Engineer: How does a nanobody grip a site where greasy helical side chains sit beside a polar loop and scattered charges? The target is an ArsR family transcriptional regulator from Piscirickettsiaceae.

Target sequence: MSLDALAQTFKALSEPLRLRIVHLLMQRNSLCVCDLMSILDQGQSTISRHLNYLKQAGLVHHWREGTWMHYALVPEALVPLQAGALQQCLQQLPELAADQEALAAYESTPRQCGRTASA

Starting nanobody: EVQLVESGGGLVQPGGSLRLSCAASGFPFDHSAMSWVRQAPGKGLEWVADINGFTGFIYYVDSVKGRFTISRDNAKKSLYLQMNSLRAEDTAVYYCARTFGFGGYYRKIYHRGQGTLVTVSS

Predicted structure:
Amino acid sequence: MSLDALAQTFKALSEPLRLRIVHLLMQRNSLCVCDLMSILDQGQSTISRHLNYLKQAGLVHHWREGTWMHYALVPEALVPLQAGALQQCLQQLPELAADQEALAAYESTPRQCGRTASA
Amino acid sequence: EVQLVESGGGLVQPGGSLRLSCAASGFPFDHSAMSWVRQAPGKGLEWVADINGFTGFIYYVDSVKGRFTISRDNAKKSLYLQMNSLRAEDTAVYYCARTFGFGGYYRKIYHRGQGTLVTVSS
Repeated sequence: MSLDALAQTFKALSEPLRLRIVHLLMQRNSLCVCDLMSILDQGQSTISRHLNYLKQAGLVHHWREGTWMHYALVPEALVPLQAGALQQCLQQLPELAADQEALAAYESTPRQCGRTASA
Repeated sequence: EVQLVESGGGLVQPGGSLRLSCAASGFPFDHSAMSWVRQAPGKGLEWVADINGFTGFIYYVDSVKGRFTISRDNAKKSLYLQMNSLRAEDTAVYYCARTFGFGGYYRKIYHRGQGTLVTVSS
């Protein structure tokens, strides 16, 4: 990894909302835009802008599944970050503990994103 | 170069047990989601079990719940599947796979091995 690429990675992680997105993606391997909107209580344009920033830095990749875009962390990009230690640090913060509770609550109800509503 | 090498398959009678192993190399195993996927003769791929790379959160297909146990050892970069109470319908080639997503239609395979054959027959 070049010095410039590493610097871009730290710039991408210097925003609290992007750290919250990364933490949630650690919990479930992948989430779609509307999952993140609901869990983080943020608008679509805000979530999409931050996901694009993470994507441009090489930290996430995305794919289309039906009508929805899904995002997942790129494990190779996390190697220089000691991502296990980062996850342990993040899960201790009250705001991110609240995000984990919001994820669990979101999954306990029917959701529309990530699948069709019909059978 | 990514390598996933399965072992532990074989011929077993109904009600028997097998333990599958997968040795992984060439990618960051510790944070990668891993799966066992099987293909019965003449059939498509079926996701059997998933395990998350960070939390170890696990999913099983309904037909194997209570009989199969997925586990991982990050220090050894290894994935396991303990298969108990085997049935004829469990006959398949079993693949170790690096994947993403859980449950349903948003699973994707990044890499998979060559597979190991499990035959459950009298």

Analyst: Every structure and binding outcome here comes from computation, and none from measurement. Numbering is sequential along each chain, with no antibody scheme. Each trial is compared with the template, meaning the best design so far.

Engineer: True or false: F27N/A33P/Y105N/Y106T would outperform the starting template.

Analyst: False, they are predicted to tie. In CDR3, N105 gives up the tyrosine's contacts with target G114 and R115, while T106 adds a hydrogen bond to target E65. In CDR1, P33 rests on target N29 as alanine does, and N27 loses only a marginal contact. Gains and losses may cancel, and the template stays.

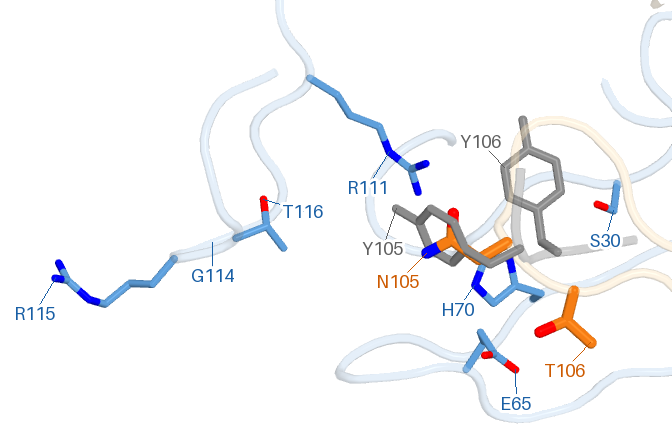
Y105N/Y106T near target E65, G114 and R115, with old side chains gray, new ones orange and target residues blue. Only one of the repeated predictions is pictured each time, with dashes for its possible hydrogen bonds; some don't hold up in repeat predictions, and the text doesn't count them.

Engineer: How would P28R/F102Q/Y105W/Y106L change the interaction?

Analyst: It is predicted to weaken it greatly, leaving no reliable pose. In the template, binder P28 lies against target P75, E76 and V79, and binder F102 against target N29. Disturbing either could hurt, but the four substitutions cannot be separated.

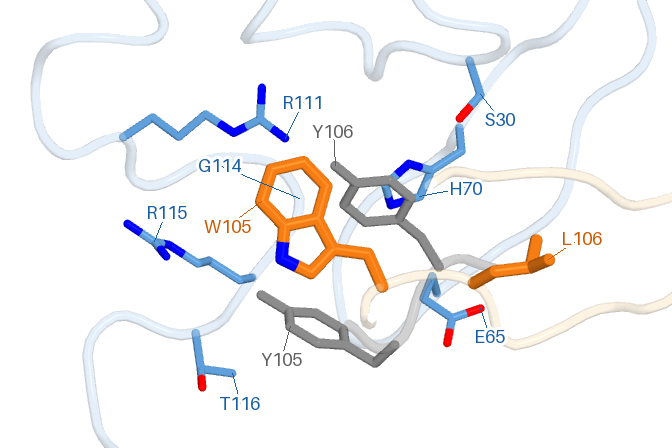
Y105W/Y106L laid onto the template's pose, near target E65, G114 and R115.

Engineer: Would Y105P bind less well than the template?

Analyst: No, about as well, by prediction. Proline only grazes target R115, losing the tyrosine's packing and its hydrogen bond to that residue's backbone. Those contacts therefore seem dispensable. The template is unchanged.

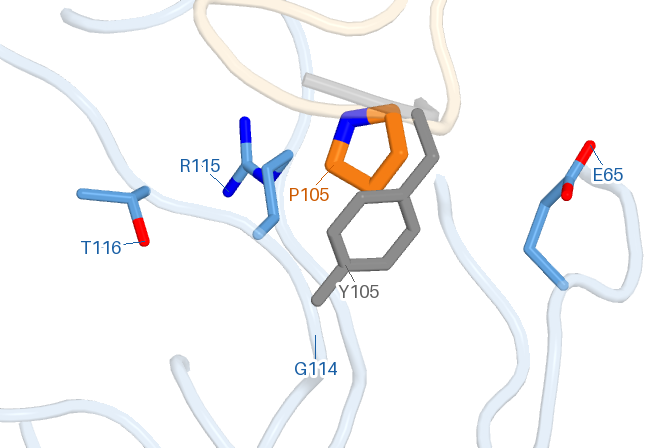
Y105P beside target G114, R115 and T116.

Engineer: Up, down, or flat: binding after N52Y?

Analyst: Sharply down, in the prediction. N52 in CDR2 hydrogen bonds to target N29, whereas the tyrosine variant cannot be placed with confidence. A large ring probably fits poorly where a short amide meets the loop.

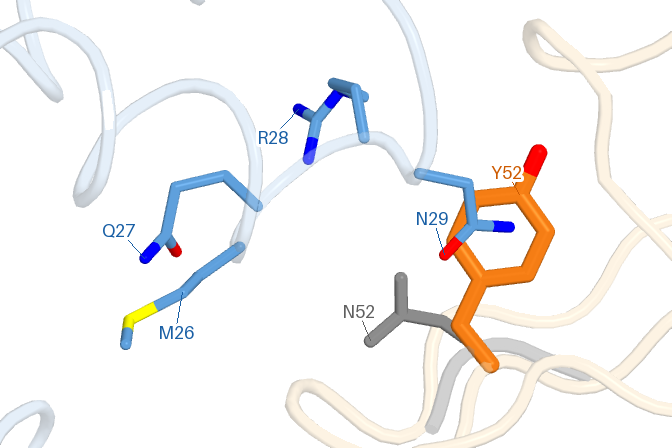
N52Y overlaid on the template's pose, by target M26 through N29.

Engineer: True or false: G101Q would outperform the template.

Analyst: False, it is expected to do far worse. G101 in CDR3 skims target N29 and S30, and with glutamine no dependable pose emerges. The close approach may need glycine's small size or backbone freedom.

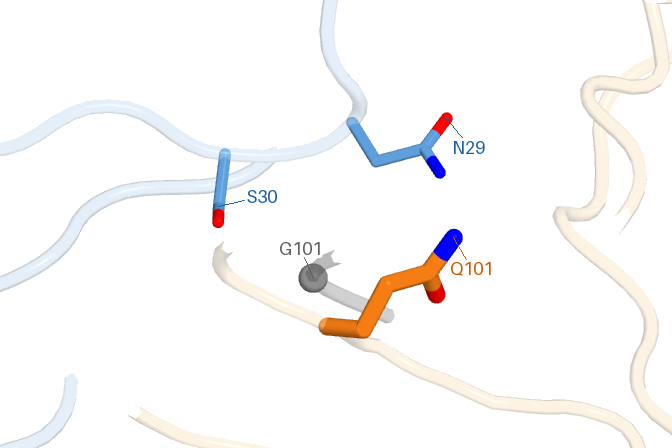
G101Q laid onto the template's pose, beside target N29 and S30.

Engineer: How would H31S/F54D/R98K/G101H change the interaction?

Analyst: It would weaken it severely, the prediction says, and the pose is uncertain. F54D puts a charge where the CDR2 ring meets target M26, L78, A83 and Q87. R98K alters the salt bridge partner of target E76, H31S shrinks a CDR1 contact residue, and G101H removes the glycine. Any of these could contribute.

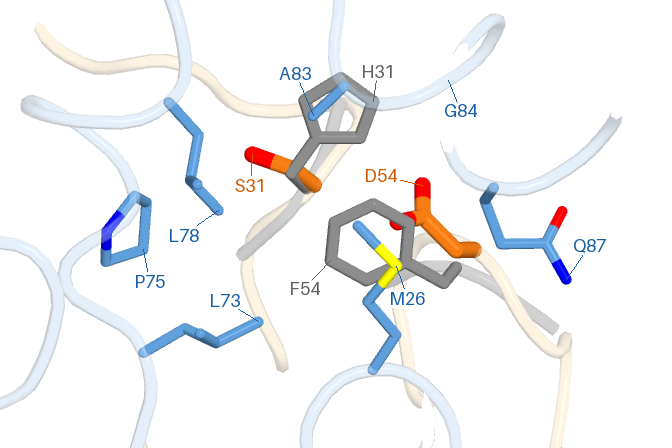
F54D/H31S overlaid on the template's pose, near target M26, L78, A83 and Q87.

Engineer: Would P28L/G53E/F100E/Y105I bind less well than the template?

Analyst: Yes, predicted binding is far poorer, with no trustworthy pose. Binder F100 normally leans on target W63, and binder G53 brushes target N29. Glutamates there may be costly to bury, though the other two substitutions also replace contact residues.

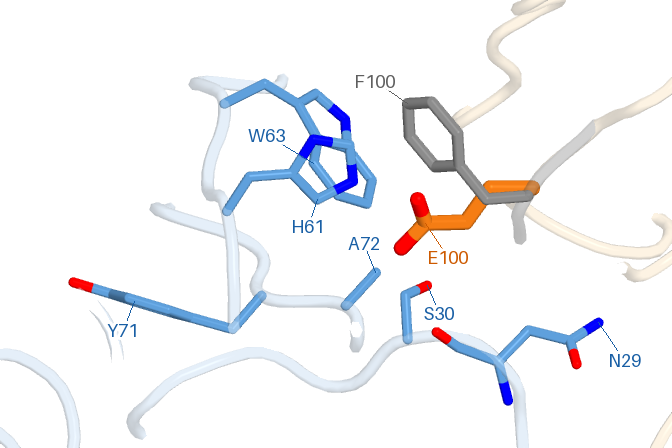
F100E laid onto the template's pose, near target H61, W63 and A72.

Engineer: Up, down, or flat: binding after H31L?

Analyst: Up, as modelled. In CDR1, histidine touches target A83, whereas leucine settles against target P75, L78 and V79. An aliphatic side chain probably suits that nonpolar helical patch better, even though binder Y105 loses its hydrogen bond to target R115. H31L joins the template.

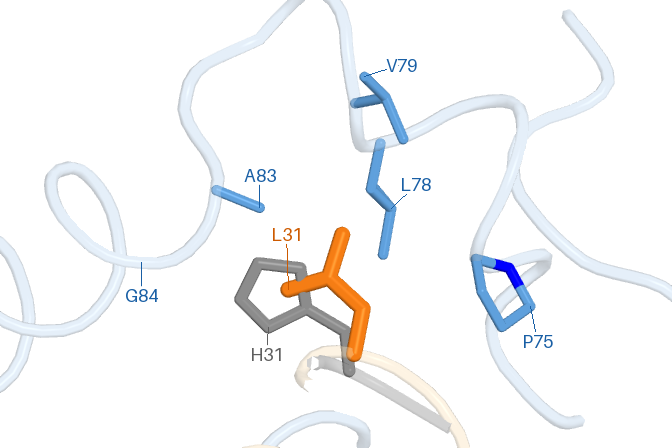
H31L with target P75, L78, V79 and A83.

Engineer: True or false: F57D would outperform this template.

Analyst: True, it is predicted to bind better. In CDR2, phenylalanine lies against target R28, and aspartate forms a salt bridge with it instead. Charge pairing may explain the gain, but other contacts shift too: binder N52 moves its hydrogen bond from target N29 to the backbone of target Q27, and binder F100 reaches target A72. F57D is carried forward.

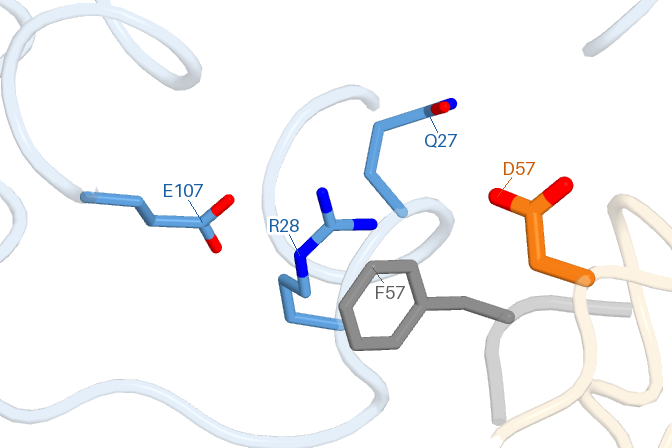
F57D near target Q27, R28 and E107.

Engineer: How would Y106V change the interaction?

Analyst: It likely wouldn't change it, going by the prediction. Valine keeps the packing against target E65, H70 and G114, along with the backbone hydrogen bond to that glycine. The ring seems unnecessary here, but the template retains Y106.

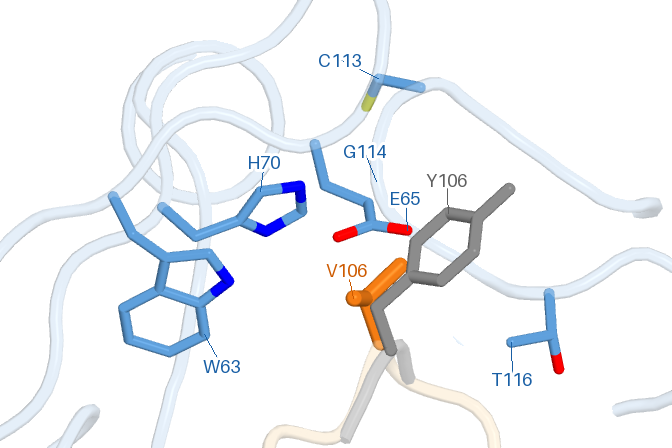
Y106V among target E65, H70 and G114.

Engineer: Would T99I/F100L/Y105G/Y110E bind less well than the template?

Analyst: No, it is expected to bind better. In CDR3, I99 gains a backbone hydrogen bond to target N29, and L100 still covers target H61 and W63. Binder G101 adds a backbone bond to target S30, and binder Y106 now engages target W63. Meanwhile, binder G105 and E110 give up the tyrosines' contacts, and binder D57 loses its salt bridge. The loop may seat better overall, but no single substitution can take the credit. All four enter the template.

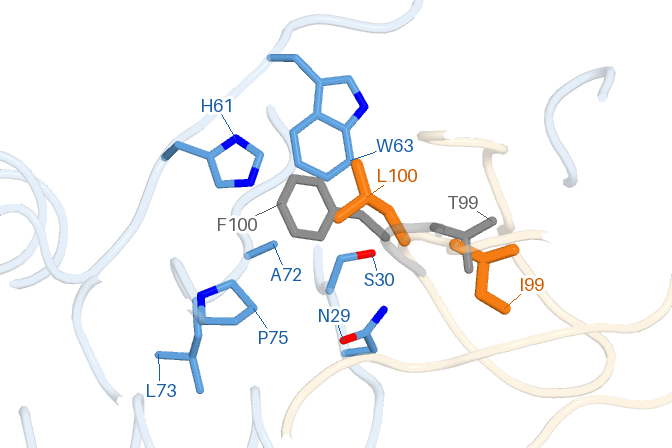
F100L/T99I near target N29, H61 and W63.

Engineer: Up, down, or flat: binding after N52H?

Analyst: Far down, as computed. Binder N52 now hydrogen bonds to the backbone of target M26 and Q27. Histidine bonds to the backbone of target M26 and N29 instead, and only rests against Q27. The amide's geometry may matter, but these contacts don't explain so large a drop.

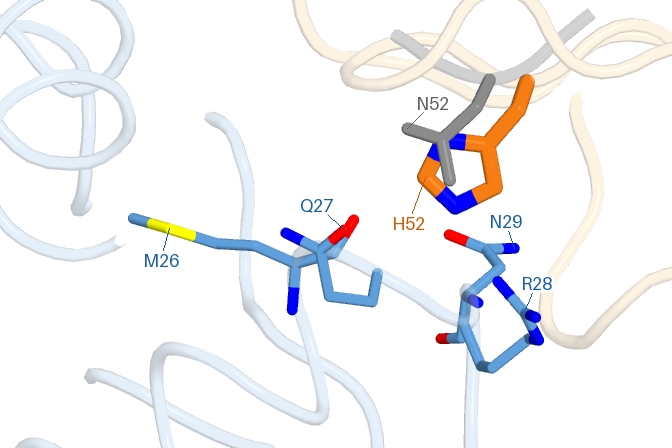
N52H beside target M26, Q27 and N29.

Engineer: True or false: F27V/N52K/G101Y/R107F would outperform the template.

Analyst: False, predicted binding is much worse, and the pose is unresolved. Binder F27 and R107 make little or no contact in the template. Suspicion falls on N52K and G101Y, which add bulk where the binder hydrogen bonds to the target between M26 and S30, though neither is isolated here.

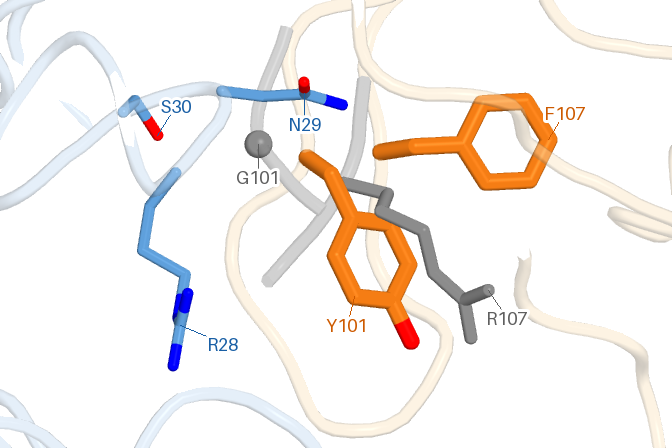
G101Y/R107F overlaid on the template's pose, with target R28, N29 and S30.

Engineer: How would S32K/L100Y/G105R/Y106P change the interaction?

Analyst: It is predicted to weaken it greatly. Binder P106 touches target R115 but loses the tyrosine's hydrogen bonds to target W63 and E65. Yet binder R105 gains salt bridges to target D35 and E107, and binder K32 and Y100 add packing. Proline may distort CDR3, but the cause is uncertain, and new contacts alone are clearly a poor guide.

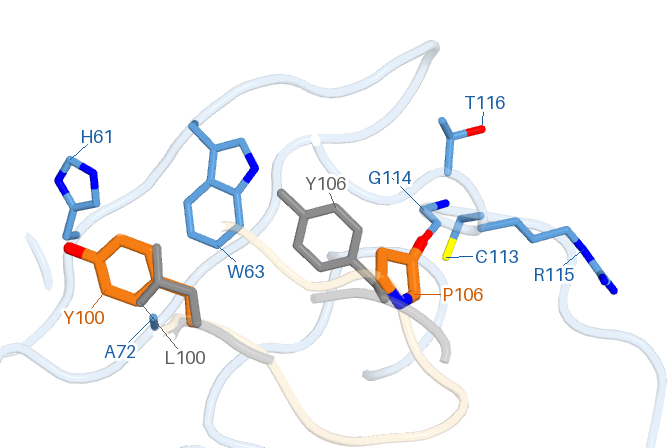
Y106P/L100Y with target H61, W63, A72 and R115.

Engineer: Would G101Q, made on the current template, bind less well?

Analyst: Yes, far less well, by prediction. The glycine's backbone bonds to target N29 and S30, while glutamine bonds only to S30. Binder Y106 also loses hold of target W63 and H70, suggesting that a side chain here unsettles the rest of CDR3.

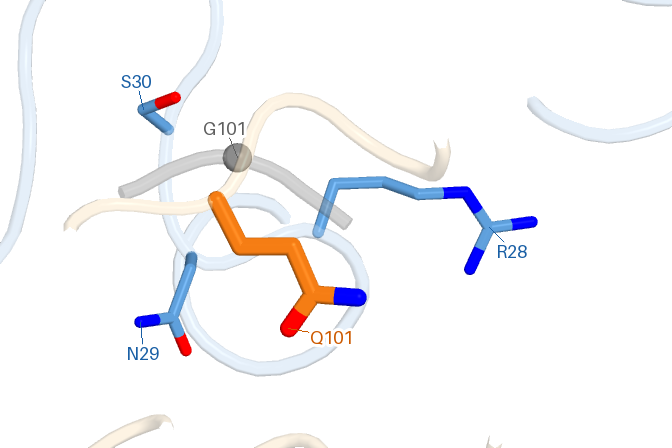
G101Q beside target R28, N29 and S30.

Engineer: Up, down, or flat: binding after N52D?

Analyst: Steeply down, in the model. Aspartate loses the hydrogen bonds to the backbone of target M26 and Q27. It matches asparagine in size but cannot donate a hydrogen bond to a carbonyl. Taken with the larger replacements, this suggests the position needs both a donor and a compact shape.

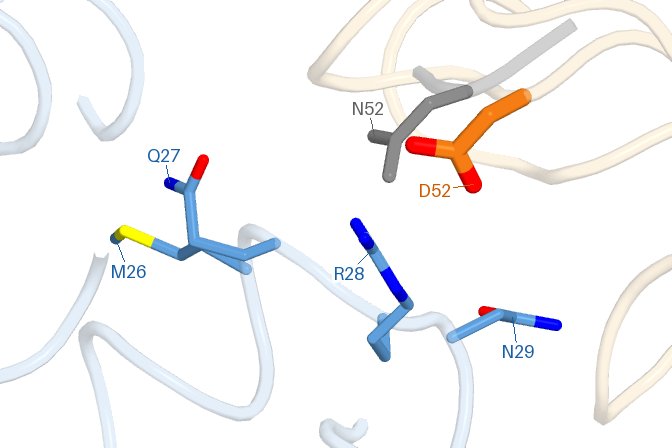
N52D near target M26, Q27 and N29.

Engineer: Which design ranks highest overall?

Analyst: The one carrying H31L/F57D/T99I/F100L/Y105G/Y110E. It is predicted to bind far better than the start, with a confidently modelled interface.

Its sequence: EVQLVESGGGLVQPGGSLRLSCAASGFPFDLSAMSWVRQAPGKGLEWVADINGFTGDIYYVDSVKGRFTISRDNAKKSLYLQMNSLRAEDTAVYYCARILGFGGGYRKIEHRGQGTLVTVSS

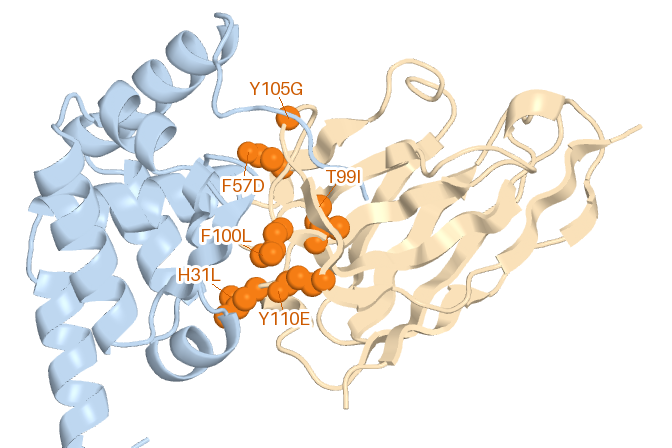
The final complex, with the target pale blue, the binder pale orange and side chains that differ from the start as orange spheres.

Engineer: What does this target want from a binder?

Analyst: The predictions favor a close, hydrogen-bonded fit along target M26 to S30, supplied by binder N52 and the backbone of binder I99, G101 and F102. Asparagine at 52 and glycine at 101 have the firmest support.

On the target's helical patch, they favor nonpolar side chains: leucine at binder 31, alongside binder P28 and F54. Binder L100 and Y106 cover the strands around target W63, and binder R98 pairs with target E76. Positions 28, 54, 98 and 100 change only in groups, so their individual needs are less certain. Aspartate is favored at binder 57, although its salt bridge does not persist. Binder 105 tolerates several residues, and 106 accepts valine in an earlier template.

The predictions argue against bulk at binder 52 or 101 and against swapping the amide at 52 for an acid. More tentatively, they disfavor charges at binder 54 or 100 and proline at 106.